The surface covered by this 64-residue minibinder centred on a β-strand and a neighbouring helix of the target, a DUF45 domain-containing protein from Thermodesulfobacteriota. All structures and binding changes here were computed, and none was observed experimentally.

Target sequence: MDTVNTIHIPGVGVACLHRSRRARRMSISVTASGEVRVTLPHGGTVSQAEAFLCERSAWVAAHRQKACLLRLHHKRLTGIHRPVSRKNAEILLRERLDHLARKYGFPCNKVSIRNQKSRWGSCSADNNISINQKLARLPDRLIDFVLLHELVHTRVKNHSKDFWLELGKYVCDDVETLRREFRQYRLDLL

Starting binder: MFSESDYYVKVERKGDKIYLEFGSKEGSEIVIFEKNEEKEVEKKIEAYEKGDDEELEKLFEELL

Computed backbone of the complex, before any changes:
Amino acid sequence: MDTVNTIHIPGVGVACLHRSRRARRMSISVTASGEVRVTLPHGGTVSQAEAFLCERSAWVAAHRQKACLLRLHHKRLTGIHRPVSRKNAEILLRERLDHLARKYGFPCNKVSIRNQKSRWGSCSADNNISINQKLARLPDRLIDFVLLHELVHTRVKNHSKDFWLELGKYVCDDVETLRREFRQYRLDLL
Amino acid sequence: MFSESDYYVKVERKGDKIYLEFGSKEGSEIVIFEKNEEKEVEKKIEAYEKGDDEELEKLFEELL
């Protein structure tokens, strides 16, 4: 039903044209990776999409540059930490998660190390924990922060005040400092 | 902190259109509304601003 095509607009460059049956309005987006998309609602035309992209060409160019600078900053940030092979990442993360779970008595069931595009980790209602292998590319304190975040979910299933108080018992720094530092690492750019 | 570069809402009114621009960690988007849709624009701005703290907590929900 929805369709996606690549189009080339003079003065703007390459964009994705997304014909959406759910969208009620036309929109332009620029992702953190620099992808430009125009979304057409039902009944929208390519001519309308081209006109909107041309009208907003300066906005598109500025946000492409913002995305590029973000990617360059992220490369500098992650270049301090050596890449880890997929196999070594799984060993490191599984061993460290198991260690923390035993040390603090968290009731962890199954553990899986995955390579998902949009998630660092998760904890199911049954205490099955999933961790993204790319977590191994972050500093040790942030690795522990994410692992402990998922382990605390075996006890507190939401992000209430109780969750943050519980997490604070185990992390090596104050939680807000860790949260702020963690936000600098973009999964979609690793 | 996280609000300066990534999370914002802007409104531009030009001619018979209203352009509502959003920013988030996933990127930026501009949506076109008609001039007679001012109330819908206001509702989306309010909802987006109320959701800002929820988006920060959802960063950690993504670890779920």

The binder's third strand paired with the target's backbone from Met26 to Ala32. Alongside lay the target helix bearing Phe52, Arg56 and Trp59, and at one end a loop bearing Arg24 and Arg25. Each design was made from the best so far, its parent, and compared with it.

The first design changed glutamate 26 to asparagine, in a binder loop whose backbone hydrogen-bonded to the target's Ala32. With this replacement, predicted binding was enhanced. The backbone bond survived, while the binder shifted and its Ser28 left the target's His63. Removing a negative charge near the target's Asp188 may have helped. Asn26 was carried forward.

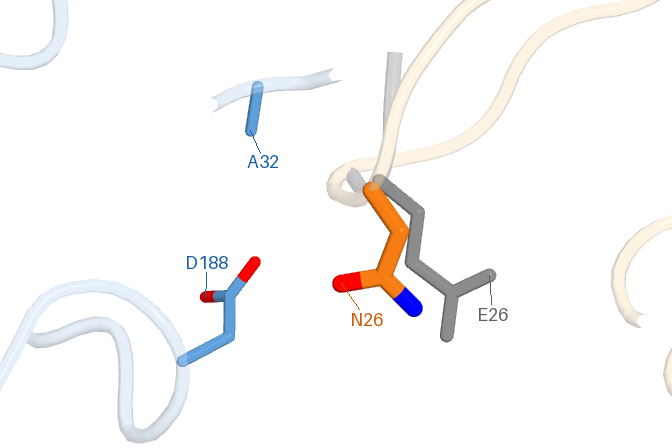
Glutamate 26 to asparagine near the target's Ala32 and Asp188, with the old side chain gray, the new one orange and target residues blue. These views use one predicted model apiece and draw its polar contacts as dashes; the discussion ignores those that don't recur across predictions.

Glutamate 21 to arginine altered a second-strand residue that lay against the target's Trp59 and hydrogen-bonded to it. The variant's predicted affinity sank far below the parent's. No reliable complex emerged, so its contacts could not be read. Arginine cannot accept a hydrogen bond from the indole as a carboxylate can, and it may also have been repelled by the target's Arg56.

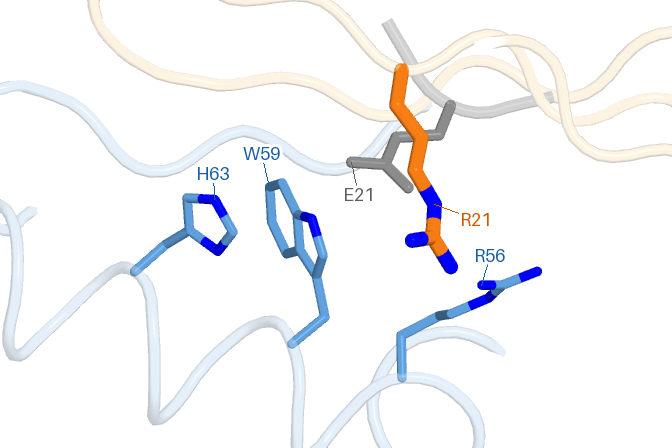
Glutamate 21 to arginine, with the target's Arg56, Trp59 and His63.

The next design combined glutamate 21 to aspartate, at the same Trp59 contact, with glutamate 29 to arginine. The binder's Glu29 had touched the target's Ser27 and Ser29, hydrogen-bonding to the former. For this variant, modelled binding improved. Both new residues kept their predecessors' contacts. The binder shifted, returning its Ser28 to His63 and taking its Phe2 off the target's Trp120 and Phe182. The shorter acid evidently still reached the indole, but neither replacement could be credited alone. Both were kept.

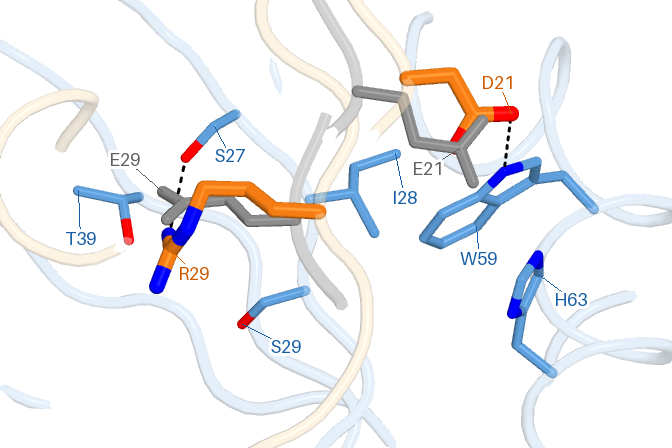
Glutamate 21 to aspartate and glutamate 29 to arginine, with target residues including Ser27, Ser29, Trp59 and His63.

Isoleucine 45 to valine trimmed a residue in the binder's first helix that had no consistent contact with the target. This binder was predicted to be a stronger hit than its parent. Valine made no steady contact either, but the binder's Glu40 gained salt bridges to the target's Arg24 and Arg25, while its Arg29 left the target's Ser27. Perhaps the smaller side chain let the helix settle differently. This design became the parent.

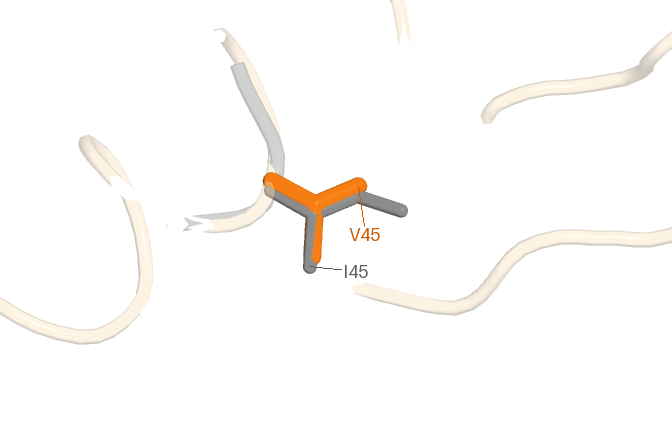
Isoleucine 45 to valine, with the old binder overlaid on the new model and no target residue near enough to draw.

Isoleucine 30 to valine shortened a third-strand side chain nestled among the target's Ile28, Phe52, Arg56 and Trp59. With valine there, computed binding was reduced. The backbone bond to Ile28 and the aromatic contacts remained, but the side chain no longer reached Ile28 or Arg56. It probably underfilled the pocket, and a new hydrogen bond from the binder's Tyr19 to the target's Glu55 did not compensate.

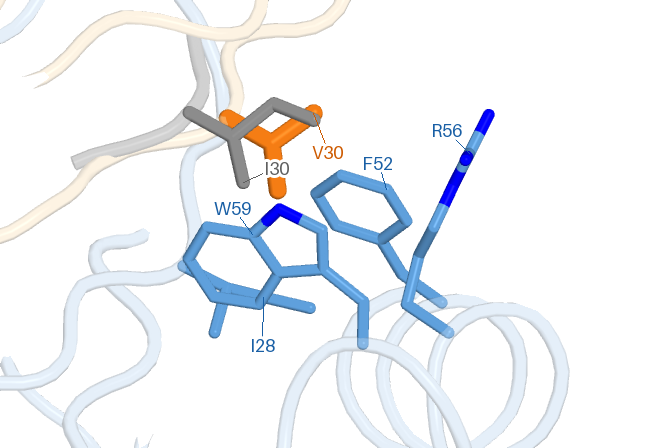
Isoleucine 30 to valine among the target's Ile28, Phe52, Arg56 and Trp59.

Lysine 25 to glutamate reversed the charge of a binder loop residue that only brushed the target's Ala32, Arg186 and Asp188. The modelled affinity fell below the parent's. The new residue made a backbone hydrogen bond to Arg186, but the binder moved and its Asn26 lost the bond to Ala32. The loop may have traded away the more useful attachment, so Lys25 stayed.

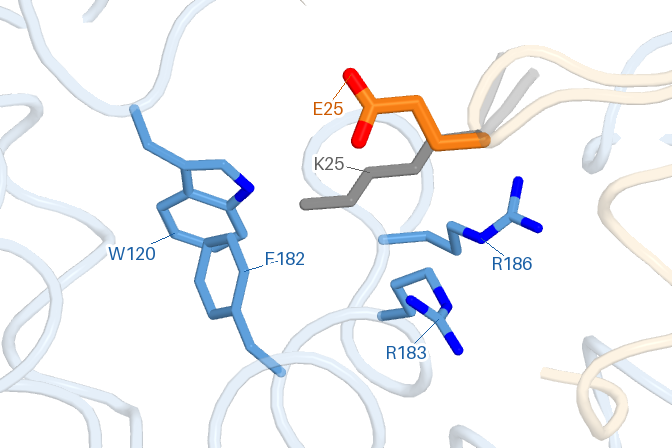
Lysine 25 to glutamate, with the target's Trp120, Phe182, Arg183 and Arg186.

Isoleucine 32 to alanine cut back a third-strand residue that rested on the target's Phe52 and paired through its backbone with Met26. For this variant, predicted binding deteriorated. The pairing held, but alanine could not reach Phe52, and the binder's Ile30 lost that ring too. The two isoleucines probably covered it as a unit.

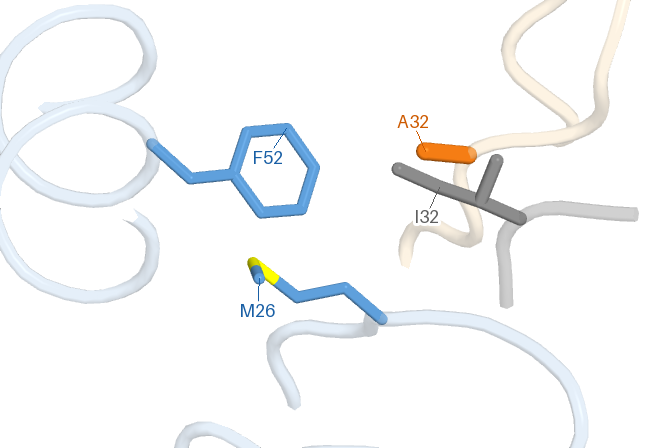
Isoleucine 32 to alanine beside the target's Met26 and Phe52.

Isoleucine 30 to leucine returned to the pocket between the target's strand and helix. This binder came out as a comparable hit to the parent in the prediction. Leucine kept the backbone bond and touched Phe52, Arg56 and Trp59, missing only the side-chain contact with the target's Ile28. The binder's Leu64 also gained a backbone bond to the target's Arg25. Matching volume seemed to matter more than branching, and the parent was retained.

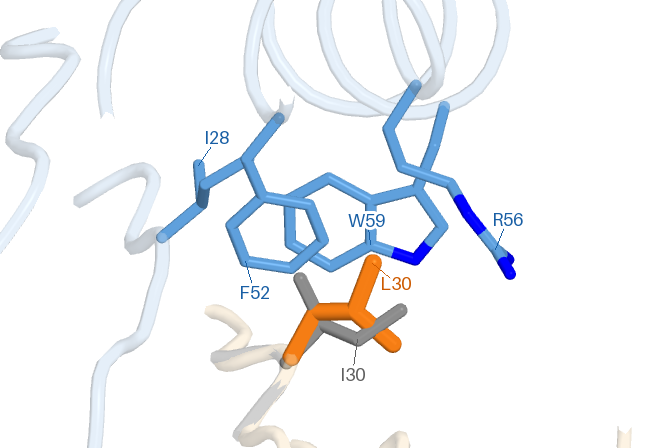
Isoleucine 30 to leucine among the target's Ile28, Phe52, Arg56 and Trp59.

Tyrosine 8 to arginine, at a first-strand residue hydrogen-bonded to the target's His63, came together with isoleucine 30 to valine in the pocket. With both applied, predicted binding was greatly reduced. Arg8 found no lasting partner, Val30 again fell short of Ile28 and Arg56, and the binder's Asn26 let go of Ala32. Since valine alone had cost less, losing the tyrosine probably added to the damage.

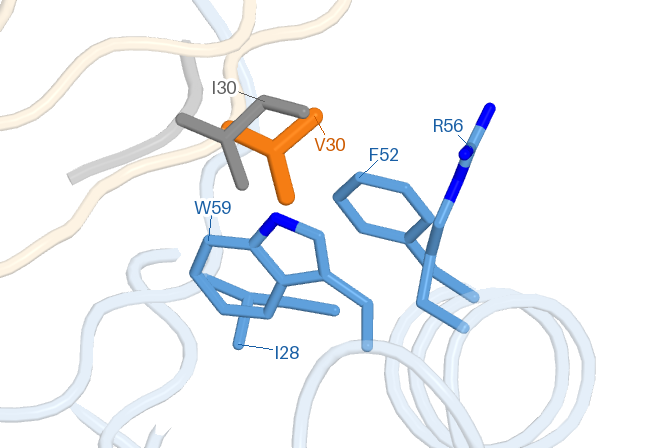
Isoleucine 30 to valine, one of this design's replacements, with the target's Ile28, Phe52, Arg56 and Trp59.

Another design paired lysine 14 to tyrosine with aspartate 21 to tryptophan. The lysine had formed a salt bridge with the target's Glu55, and the aspartate a hydrogen bond with Trp59. The computed affinity dropped far below the parent's. Tyr14 made no stable contact, and Trp21 lay against Arg56 and Trp59 without the hydrogen bond. Added aromatic surface apparently could not replace these polar interactions, though the blame could not be apportioned.

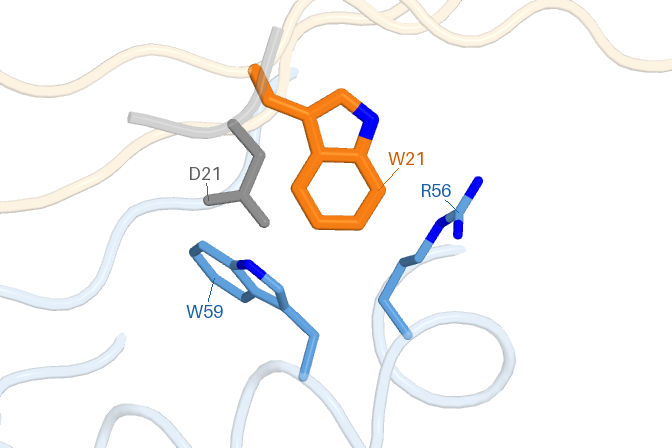
Aspartate 21 to tryptophan, one of this design's replacements, with the target's Arg56 and Trp59.

Isoleucine 32 to tryptophan enlarged the binder side chain resting on Phe52. For this variant, binding was predicted to weaken. The indole touched the target's Met26 and Phe52, but the backbone bond to Met26 disappeared and the binder's Ile30 came off Phe52. The ring was probably too bulky to sit there without disturbing its neighbours.

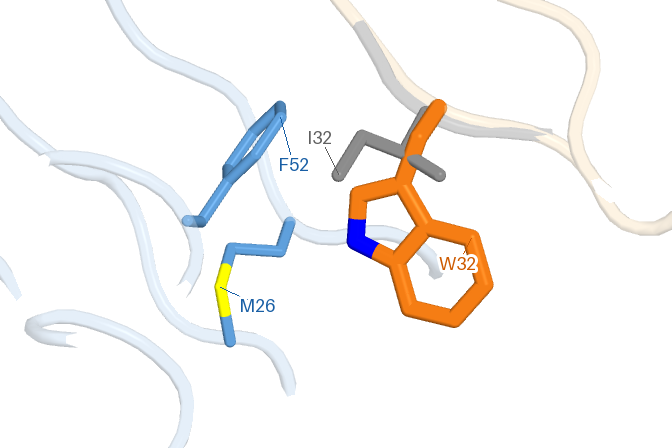
Isoleucine 32 to tryptophan by the target's Met26 and Phe52, with the old binder overlaid on the new model.

Isoleucine 32 to tryptophan was then combined with lysine 25 to methionine, at the loop position grazing Ala32, Arg186 and Asp188. This binder was modelled as a weaker hit than the parent. Trp32 kept the backbone bond this time and also reached the target's Gln48, while Met25 only skimmed Trp120, His149 and Glu150. The binder shifted, and its Asn26 and Ser28 lost their backbone bonds to the target's Ala32 and Val30. That frayed pairing likely outweighed new contacts with the target's His159 and Arg183.

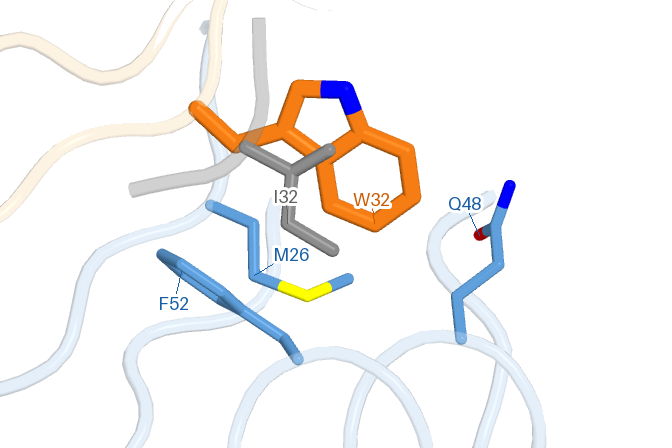
Isoleucine 32 to tryptophan, one of this design's replacements, with the target's Met26, Gln48 and Phe52.

Isoleucine 30 to phenylalanine put a ring where the binder met the target's Ile28, Phe52, Arg56 and Trp59. With it, computed binding was sharply reduced. Phe30 retained the backbone bond and the helix contacts, but the binder's Lys14 lost Glu55 and its Tyr19 lost Phe52. An oversized residue plausibly propped the sheet away from the target helix.

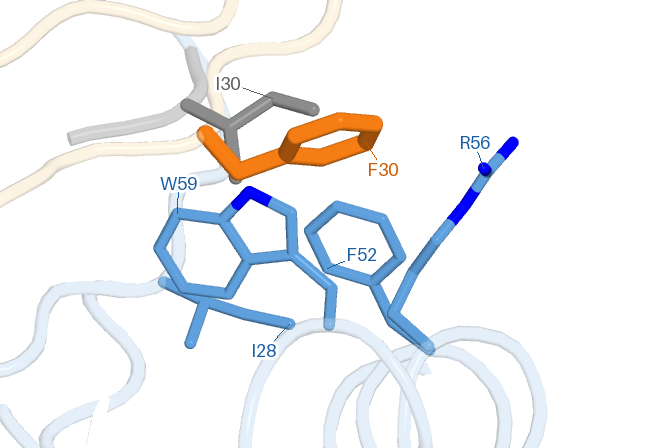
Isoleucine 30 to phenylalanine among the target's Ile28, Phe52, Arg56 and Trp59.

Phenylalanine 33 to aspartate replaced a third-strand ring that lay against the target's Arg25. The variant's predicted affinity fell far beneath the parent's, and no trustworthy binding arrangement was found. An acid might seem a natural partner for arginine, but the ring probably offered it a broad surface and may have supported the binder's own fold. Aspartate also suits β-strands poorly.

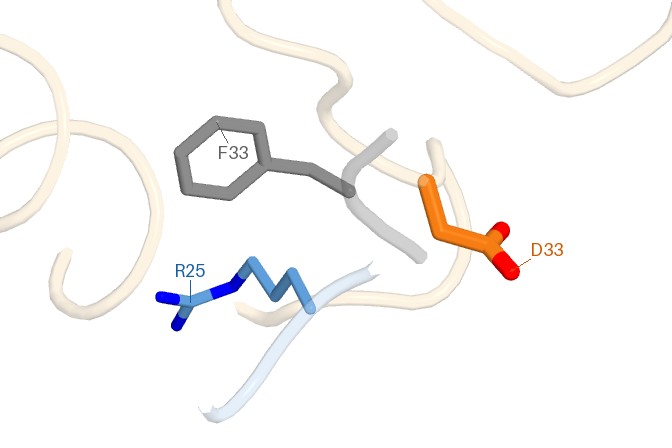
Phenylalanine 33 to aspartate near the target's Arg25, with the variant overlaid on the earlier design's model.

Glycine 27 to alanine, where the third strand lightly touched the target's Val30, Thr31 and Ala32, accompanied aspartate 52 to glutamate, in a binder loop without steady target contact. For this variant, modelled binding declined. Ala27 brushed only Val30 and Thr31, and Glu52 remained unengaged. The binder shifted and its Glu40 lost the target's Arg24. The contacts did not reveal which replacement was responsible.

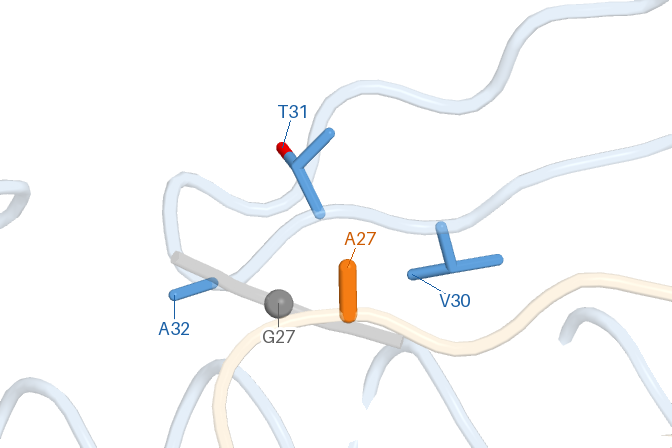
Glycine 27 to alanine, one of this design's replacements, with the target's Val30, Thr31 and Ala32.

Arginine 29 to aspartate, at a residue lying against the target's Ser29, was joined with isoleucine 32 to tryptophan, over Phe52. This binder was predicted to be a much weaker hit than the parent. Asp29 gained a hydrogen bond to Ser29, and Trp32 touched Met26 and Phe52, but the binder's Ile30 lost Phe52 and its Asn26 lost Ala32. The drop exceeded that for tryptophan alone, suggesting that aspartate added a cost, perhaps by destabilizing the strand.

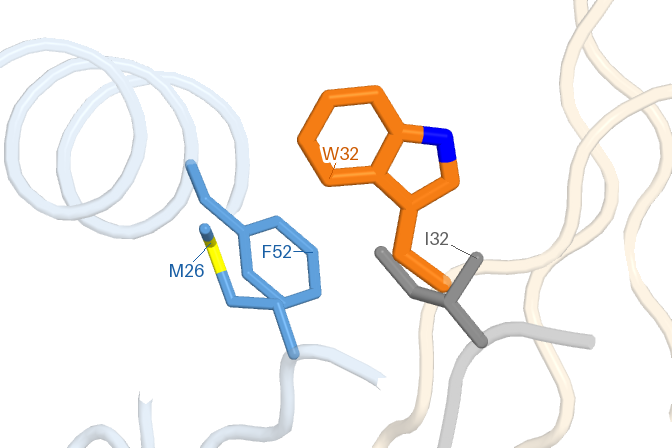
Isoleucine 32 to tryptophan, one of this design's replacements, with the target's Met26 and Phe52.

The best design overall was therefore the fourth, carrying Asp21, Asn26, Arg29 and Val45. Its interface was modelled with confidence, and it was predicted to bind far better than the starting binder.

Final binder: MFSESDYYVKVERKGDKIYLDFGSKNGSRIVIFEKNEEKEVEKKVEAYEKGDDEELEKLFEELL

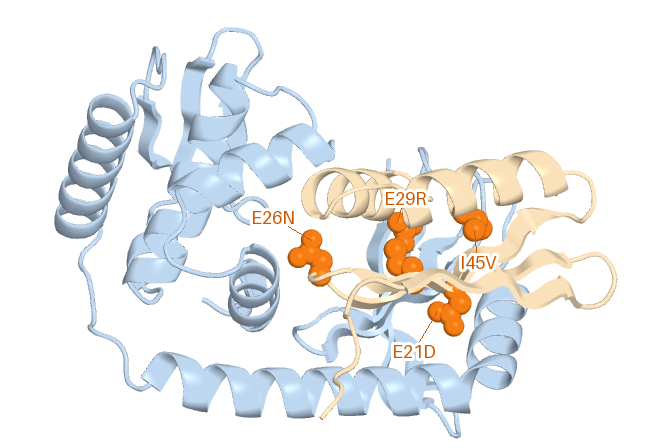
The final complex, with the target pale blue, the binder pale orange and side chains differing from the start as orange spheres.

For this target, the predictions favored unbroken backbone pairing of binder positions 26, 28, 30 and 32 with the target's Ala32, Val30, Ile28 and Met26. Over Phe52 they favored medium-sized aliphatic side chains: isoleucine or leucine at 30 and isoleucine at 32, with smaller and aromatic alternatives both faring worse. Around that core, they preferred an acid at binder position 21 for Trp59 and phenylalanine at 33 for Arg25. Less directly, they supported the binder's Tyr8 facing His63, Lys14 facing Glu55, and Glu40 facing Arg24 and Arg25. They argued against arginine at 21, glutamate at 25, aspartate at 33 and probably at 29, and any added bulk that won a local contact while loosening the strand pairing or the hold on the target helix.